# Nanobody mutants against an Anaerolineae NUDIX protein

The target is a NUDIX domain-containing protein from an Anaerolineae bacterium.

Target sequence: MMLGKFIVNVEGAITHEGRYLLGVRGKGETHEAGVLSLIGGKVEPDDISEGILEATLWRELKEEISLEVGSMVYVESHSFAVDPEKPVVDVVFLCQYIGGEPSITDPNEVEALYWMTAKAIQDDPHIPSWTRNSVAKAEQVRLRLGW

Starting nanobody, numbered sequentially along the chain: DVQLVESGGGLVQAGGSLRVSCAASGRSISTFDVGWFRQAPGKEREFVAAISGGGGSTYYADSVKGRFTISRDSAKNTVYLQMNSLKPEDTAVYYCAAREVVVRTGPIRPYYFDYWGQGTQVTVSS

The predicted pose of the binder on its target:
Amino acid sequence: MMLGKFIVNVEGAITHEGRYLLGVRGKGETHEAGVLSLIGGKVEPDDISEGILEATLWRELKEEISLEVGSMVYVESHSFAVDPEKPVVDVVFLCQYIGGEPSITDPNEVEALYWMTAKAIQDDPHIPSWTRNSVAKAEQVRLRLGW
Amino acid sequence: DVQLVESGGGLVQAGGSLRVSCAASGRSISTFDVGWFRQAPGKEREFVAAISGGGGSTYYADSVKGRFTISRDSAKNTVYLQMNSLKPEDTAVYYCAAREVVVRTGPIRPYYFDYWGQGTQVTVSS
């Protein structure tokens, strides 16, 4: 039993020209294979640095999909526990796409990447509500910043 | 942004053929996934066929395999659905949908489409 430990997950609402980059989870994602979601990753136990949330997200985007982002702005955080012994803190950042030619490093984790408008994301009931909500909030932040 | 306009619907006798078109404007859709969906009165919208961006792989619902063919004419920024051996149960409004693919290594899935057309009616009489 692990007392007081959380998995720390970070996700990027990556924006370019008013659209968001979303990924379809690959077969290796036992619980959510085929589900459209934000790209992200977990803070690793060996990661010790300042700004660890942003550094983790930057690394995951570069390593998993060869994407470069500039500014990262906090949007929201959640906690949940699908497994009661593995509670999660999930942090969402709005990220400005600045470069890279996106690719998929591991198809078992991500099998597709799409640019989608915020409206299409809101209107598709096959997209999980938490992803639709995170993008809606990211869109509010994006418009406030004038991005 | 992309605008999609379907055309070519109409009335056709069972056993006949019809081709519907999806013309795109605003941006080239040569690298987009494009799908055809249909909705009969009182039924949920269902997947019919799709063509992947780039490579042009095609996918079909079991109910239309061997009868329908999806194709792309990139020069005209248009996707076609050729419908042969039509049956009364093919009667529906046919919708075109598209999404911008950055990269895909997995199967084409029949949801998460971004842009939608307004539909064209296909009616198959017995």
């Amino acid at each position: 039993m692990m007392l007081g430990k959380f998995i720390v997950n970070v996700e990027g609402a990556i924006t370019h020209e008013g659209r968001y980059l979303l990924g379809v989870r690959g077969k290796g994602e036992t619980h959510e294979a085929g589900v459209l979601s934000l790209i992200g990753g977990k803070v690793e136990p060996d990661d010790i640095s300042e700004g660890i949330l942003e550094a983790t997200l930057w690394r995951e985007l570069k390593e998993e999909i060869s994407l470069e982002v500039g500014s990262m702005v906090y949007v929201e955080s959640h906690s949940f526990a699908v497994d009661p012994e593995k509670p999660v803190v999930d942090v969402v950042f709005l990220c400005q796409y600045i470069g890279g030619e996106p690719s998929i490093t591991d198809p078992n984790e991500v099998e597709a990447l799409y640019w989608m408008t915020a409206k299409a994301i809101q209107d598709d009931p096959h997209i999980p509500s938490w992803t639709r909500n995170s993008v809606a909030k990211a869109e509010q932040v994006r418009l406030r910043l004038g991005w | 942004d992309v605008q999609l306009v379907e055309s070519g619907g109409g009335l056709v006798q069972a056993g006949g053929s019809l081709r519907v078109s999806c013309a795109a404007s605003g941006r080239s859709i040569s690298t987009f996934d494009v799908g055809w969906f249909r909705q009969a009165p009182g039924k949920e919208r269902e997947f019919v066929a799709a063509i992947s961006g780039g490579g042009g792989s095609t996918y079909y619902a079991d109910s239309v395999k061997g009868r329908f063919t999806i194709s792309r004419d990139s020069a005209k920024n248009t996707v076609y659905l050729q419908m042969n051996s039509l049956k009364p149960e093919d009667t529906a409004v046919y919708y075109c949908a598209a999404r911008e693919v950055v990269v895909r290594t997995g199967p084409i899935r029949p949801y998460y489409f971004d842009y939608w057309g307004q539909g064209t009616q296909v009616t198959v009489s017995s």

All structures and binding changes described here are computational predictions, not measurements.

## CDR3, CDR1 and the target strand around Trp115

E100G/V101F/T105R is predicted to destabilize the complex severely. In the starting CDR3, Glu100 forms a salt bridge with target Arg19 and pairs backbones with target Trp115, Val101 rests on target Tyr114, and Thr105 hydrogen-bonds to the backbone of target Glu111. The mutant has no reliable placement, perhaps because it removes a charge partner while adding bulk along this strand.

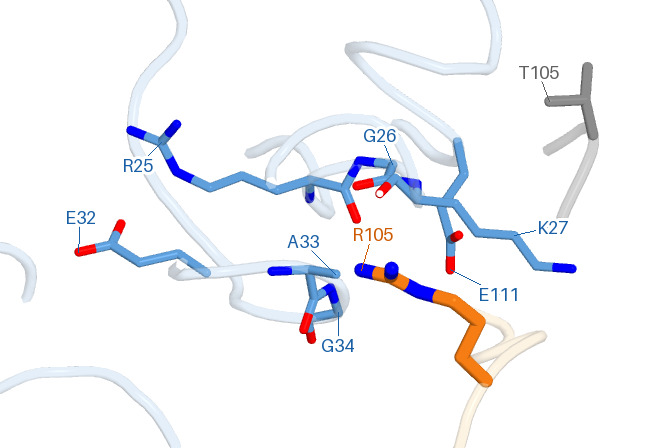
T105R overlaid on the earlier pose near target Lys27, Glu32 and Glu111, with the old side chain gray, the new one orange and target residues blue. These views use one predicted model apiece and draw its polar contacts as dashes; the description keeps to bonds found in a majority of the models.

With F32Y alone, predicted affinity rises, and this mutant becomes the current lead. Phe32 in CDR1 has no persistent target contact, whereas Tyr32 grazes target Arg19. The added hydroxyl may suit that charged neighborhood, though so light a contact hardly explains the gain.

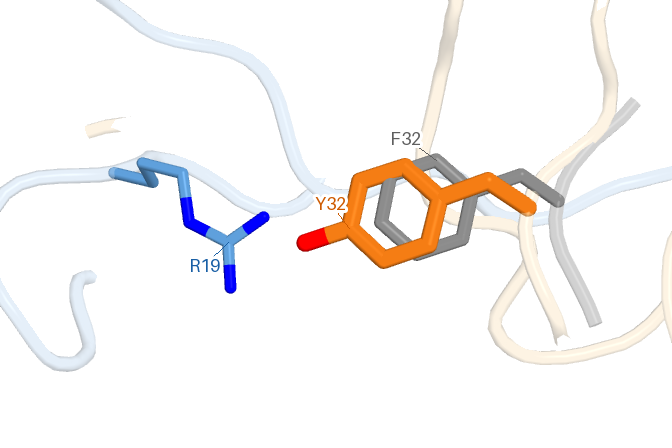
F32Y beside target Arg19.

R27Q/R104Y/D114L has a strongly negative predicted effect. In the current lead, Arg27 pairs with target Glu17, Arg104 lies against target Ala112, and Asp114 hydrogen-bonds to target Thr117 while packing against target Met116 and Ala120. Glutamine cannot form the salt bridge, nor leucine the side-chain hydrogen bonds, and the binding mode becomes uncertain.

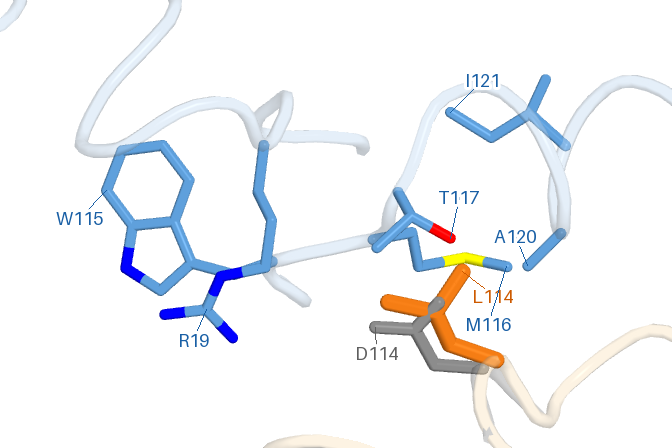
D114L overlaid on the earlier pose near target Met116, Thr117 and Ala120.

R99V/P107K/I108F is predicted to stabilize the complex, and all three swaps are carried forward. Val99 keeps the packing of Arg99 against target Tyr114 but gives up its hydrogen bond. Pro107 only brushed target Glu111, Ile108 had no steady partner, and neither replacement finds one at this stage. Binder Arg109, Tyr111 and Tyr112 also lose contacts, so the contacts leave the gain unexplained.

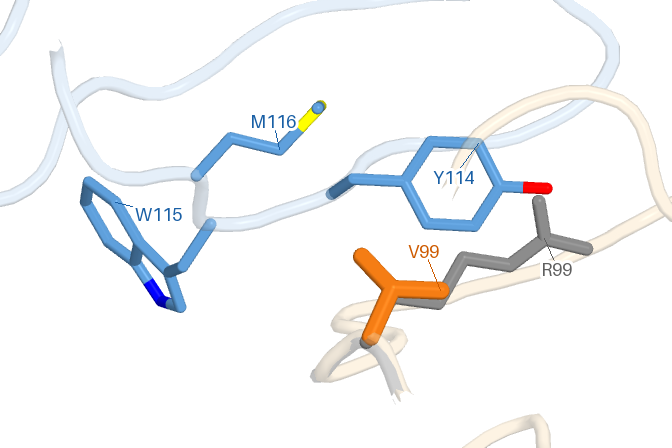
R99V with target Tyr114, Trp115 and Met116.

## The base of CDR3 and target Thr117

For F113W/D114K/Y115W, predicted affinity falls steeply, and no dependable pose emerges. Binder Phe113 lightly touches target Met116 and Ala120, and binder Tyr115 leans on target Thr117. The mutant enlarges both rings and reverses the charge between them, plausibly disrupting the hydrogen bonding of Asp114.

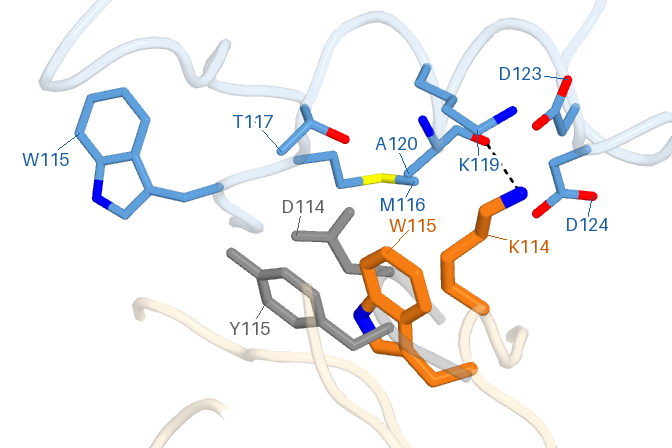
D114K and Y115W near target Met116, Thr117, Lys119 and Ala120.

The predicted effect of V103T/T105Y/F113E/D114I is strongly negative. Binder Val103 and Thr105 both pack against target Ile104 and pair with the backbone of the target strand. The swaps make the former polar and the latter bulky, put a charge in place of Phe113, and remove the Asp114 carboxylate. With the pose unresolved, their contributions cannot be separated.

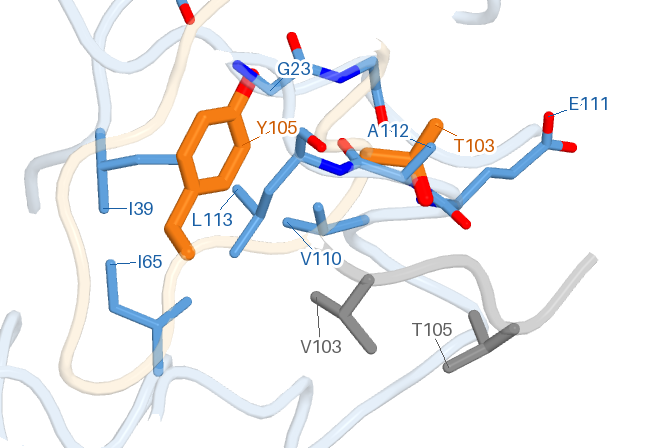
T105Y and V103T overlaid on the earlier pose near target Val110, Glu111, Ala112 and Leu113.

R27Y/G106D/Y115E is predicted to destabilize the complex greatly. Tyr27 loses the salt bridge to target Glu17, and Asp106 loses the backbone bond that glycine made with target Glu111. The pose shifts: binder Glu115 pairs with target Arg19, binder Glu100 no longer does, and Asp114 stops packing on target Thr117. The new salt bridge thus only replaces an existing one.

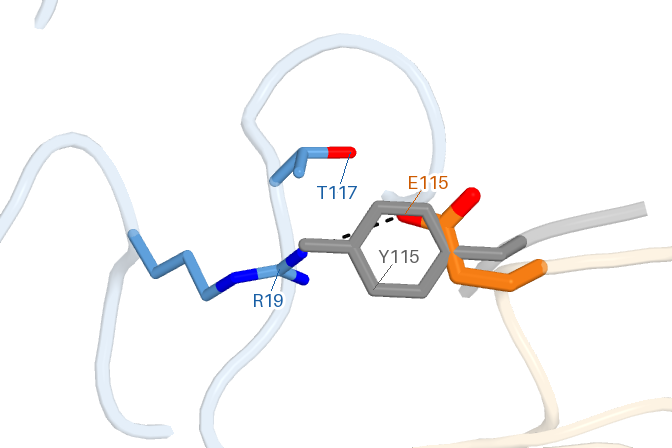
Y115E with target Arg19 and Thr117.

## CDR2 and the CDR3 turn near target Glu111

Combining G54R/G55D/T105V/Y111L makes predicted affinity rise, and the mutant takes over as the current lead. The CDR2 positions 54 and 55 have no stable target contact before or after. Val105 gives up threonine's side-chain hydrogen bonding but keeps the backbone bond to target Glu111, packing against that residue as well as target Ile104 and Pro107. Binder Leu111 grazes target Asp124, and Val99 now reaches target Met116. Better nonpolar packing is a plausible cause, but no swap is isolated.

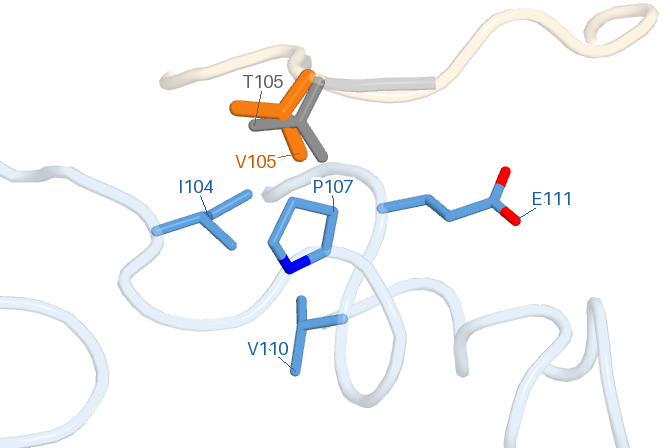
T105V among target Ile104, Pro107, Val110 and Glu111.

Predicted affinity falls sharply with Y32K/F113Y/D114G, which yields no trustworthy pose. Lys32 would bring a positive charge near target Arg19, Tyr113 adds a hydroxyl near nonpolar target residues, and Gly114 has no side chain to offer target Thr117.

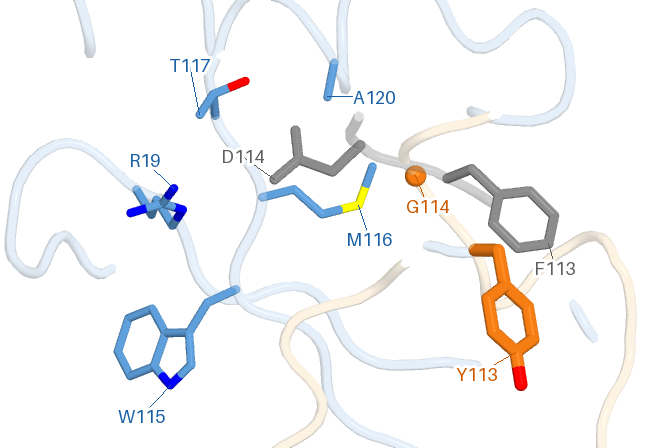
D114G and F113Y near target Met116, Thr117 and Ala120.

D33K/E100F/G106K/Y112M carries a large negative predicted effect. In the current lead, binder Asp33 hydrogen-bonds to target Tyr114, while binder Tyr112 bonds to the backbone of target Gly34 and packs against target Leu36, His126 and Ile127. Methionine lacks that ring and hydroxyl, and the other swaps remove the Asp33 and Glu100 carboxylates and the flexibility of Gly106. The mutant cannot be placed with confidence.

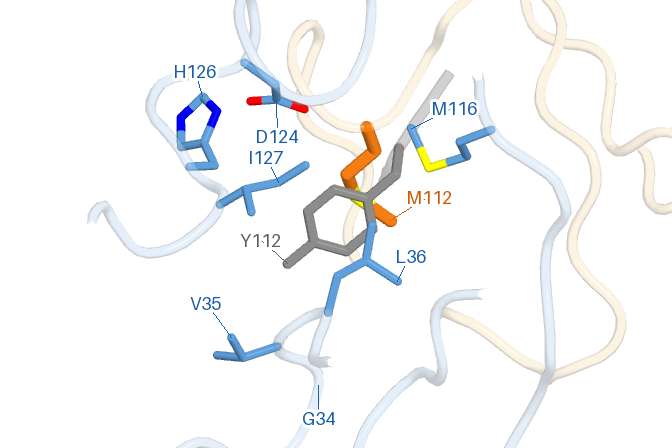
Y112M overlaid on the earlier pose near target Gly34, Leu36, His126 and Ile127.

V105L/G106A/Y115F is predicted to destabilize the complex markedly. Although each swap is conservative, the pose is no longer well defined. Binder Val105 and Gly106 both make backbone bonds to target Glu111, and this turn may have little room for extra carbon. Loss of the Tyr115 hydroxyl near target Thr117 could also contribute.

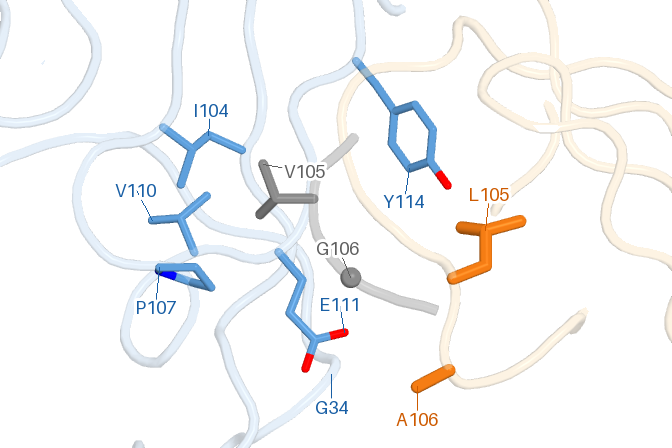
V105L and G106A overlaid on the earlier pose near target Ile104, Pro107 and Glu111.

Y32D/V99R/V105T/L111Y makes predicted affinity fall heavily. Three of the swaps restore starting residues: Arg99 packs on target Tyr114 but not Met116, Thr105 trades packing for a hydrogen bond, and Tyr111 returns to target His126. Asp32 makes no lasting contact. Binder Tyr112 gains contacts, but Arg27 loses its salt bridge and Glu100 its backbone bond to target Trp115, which may matter more.

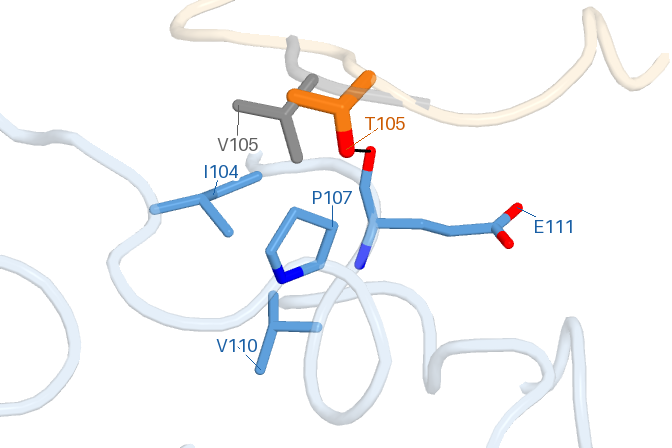
V105T with target Ile104, Pro107, Val110 and Glu111.

## The target stretch from Tyr114 to Ala120

R104E by itself has a negative predicted effect. Binder Arg104 only skims target Glu111, Ala112 and Tyr114, whereas Glu104 packs on and hydrogen-bonds to that tyrosine. Tyr112 gains target Val24, but Val99 loses target Met116 and Gly106 its backbone bond to target Glu111. A negative charge near that glutamate may unsettle the turn.

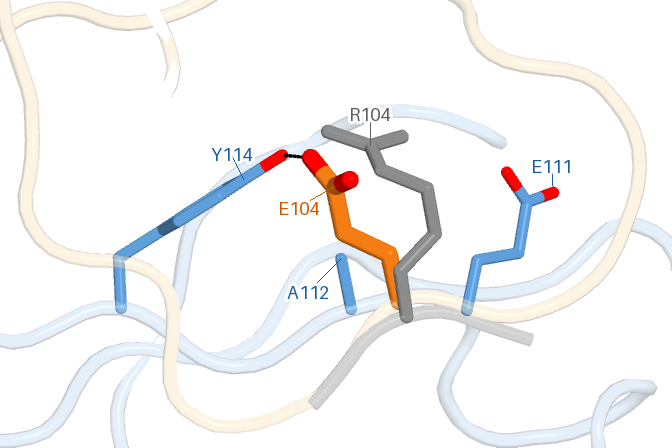
R104E beside target Glu111, Ala112 and Tyr114.

V99M/V103K/D114W is predicted to destabilize the complex strongly, with no clear binding mode. Methionine lengthens the side chain facing target Tyr114 and Met116, lysine brings charge to the contact with target Ile104 and Leu113, and tryptophan replaces the small polar partner of target Thr117.

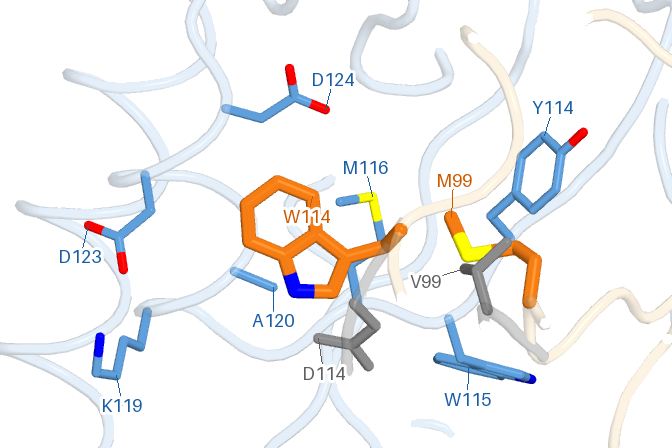
D114W and V99M near target Tyr114, Met116, Lys119 and Ala120.

With V101Q/K107E/D114A, predicted affinity falls a long way and the pose is again uncertain. Gln101 makes the contact with target Tyr114 polar, and Ala114 lacks the carboxylate. Binder Lys107 now bonds to target Lys27 through its own backbone, so the charge reversal need not break that bond directly.

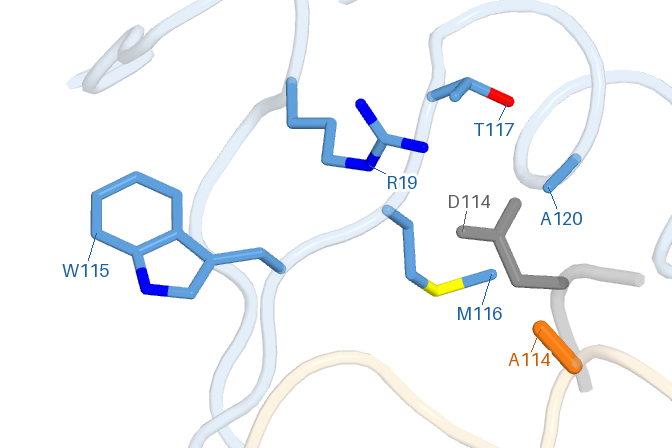
D114A near target Trp115, Met116, Thr117 and Ala120.

D114A alone also has a strongly negative predicted effect. Alanine loses the hydrogen bonds to the side chain and backbone of target Thr117 and only brushes target Met116 and Ala120. Elsewhere, Val99 leaves target Met116 and Tyr112 leaves target Ile127. The aspartate therefore appears to anchor the base of CDR3, and its loss may account for much of the decline in the other mutants lacking it.

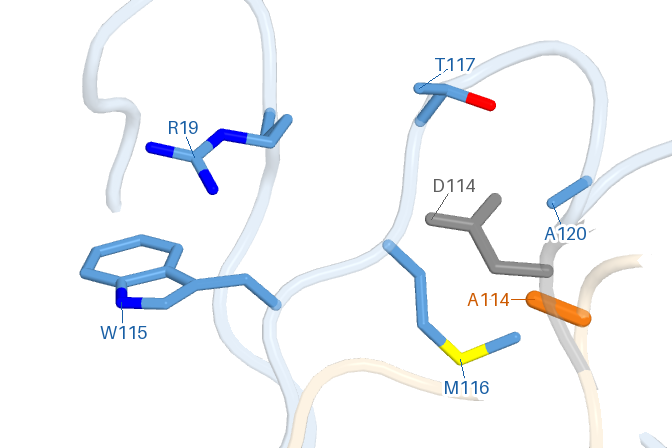
The single swap D114A with target Met116, Thr117 and Ala120.

V99I/G106N/D114W is predicted to destabilize the complex substantially, and no credible pose results. The mutant removes that aspartate and adds a side chain to the glycine bonded to target Glu111. Whether isoleucine suits the contact with target Tyr114 and Met116 remains open.

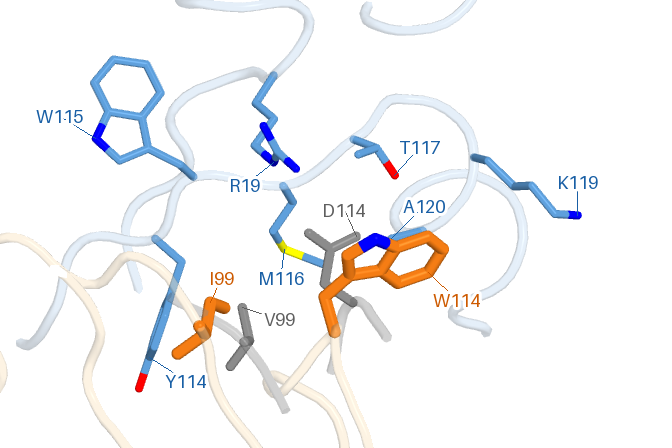
D114W and V99I near target Tyr114, Met116, Thr117 and Ala120.

## What the target wants from a binder

The best design carries F32Y/G54R/G55D/R99V/T105V/P107K/I108F/Y111L. Its interface is confidently modelled, and its predicted affinity is far above that of the starting nanobody.

Final sequence: DVQLVESGGGLVQAGGSLRVSCAASGRSISTYDVGWFRQAPGKEREFVAAISGRDGSTYYADSVKGRFTISRDSAKNTVYLQMNSLKPEDTAVYYCAAVEVVVRVGKFRPLYFDYWGQGTQVTVSS

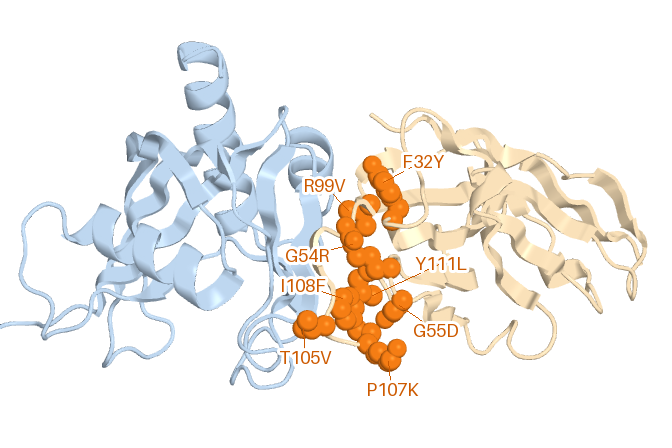
The whole final complex, with the target pale blue, the binder pale orange and side chains that differ from the start as orange spheres.

The predictions favor a CDR3 that pairs its backbone with target Glu111, Leu113 and Trp115 and packs compact nonpolar side chains alongside. Binder Val99 and Val101 cover target Tyr114, Val102 and Val103 meet target Leu113, and Val105 meets target Ile104 and Pro107. Aromatic rings add to this: binder Phe108 now lies against target Val24, Glu111 and Ala112, and Tyr112 against target Leu36, His126 and Ile127.

Among polar contacts, the clearest predicted need is aspartate at binder position 114, facing target Thr117. Single swaps also support tyrosine over phenylalanine at binder position 32 and arginine over glutamate at 104. Binder Glu100 opposite target Arg19, Arg27 opposite target Glu17, Asp33 beside target Tyr114 and glycine at 106 look worth keeping, although they are changed only in combination.

The predictions argue against replacing Asp114 and, less directly, against enlarging the turn at 105 and 106 or making Val101 and Val103 polar. A new salt bridge or hydrogen bond is not expected to help when it comes at the cost of the backbone pairing.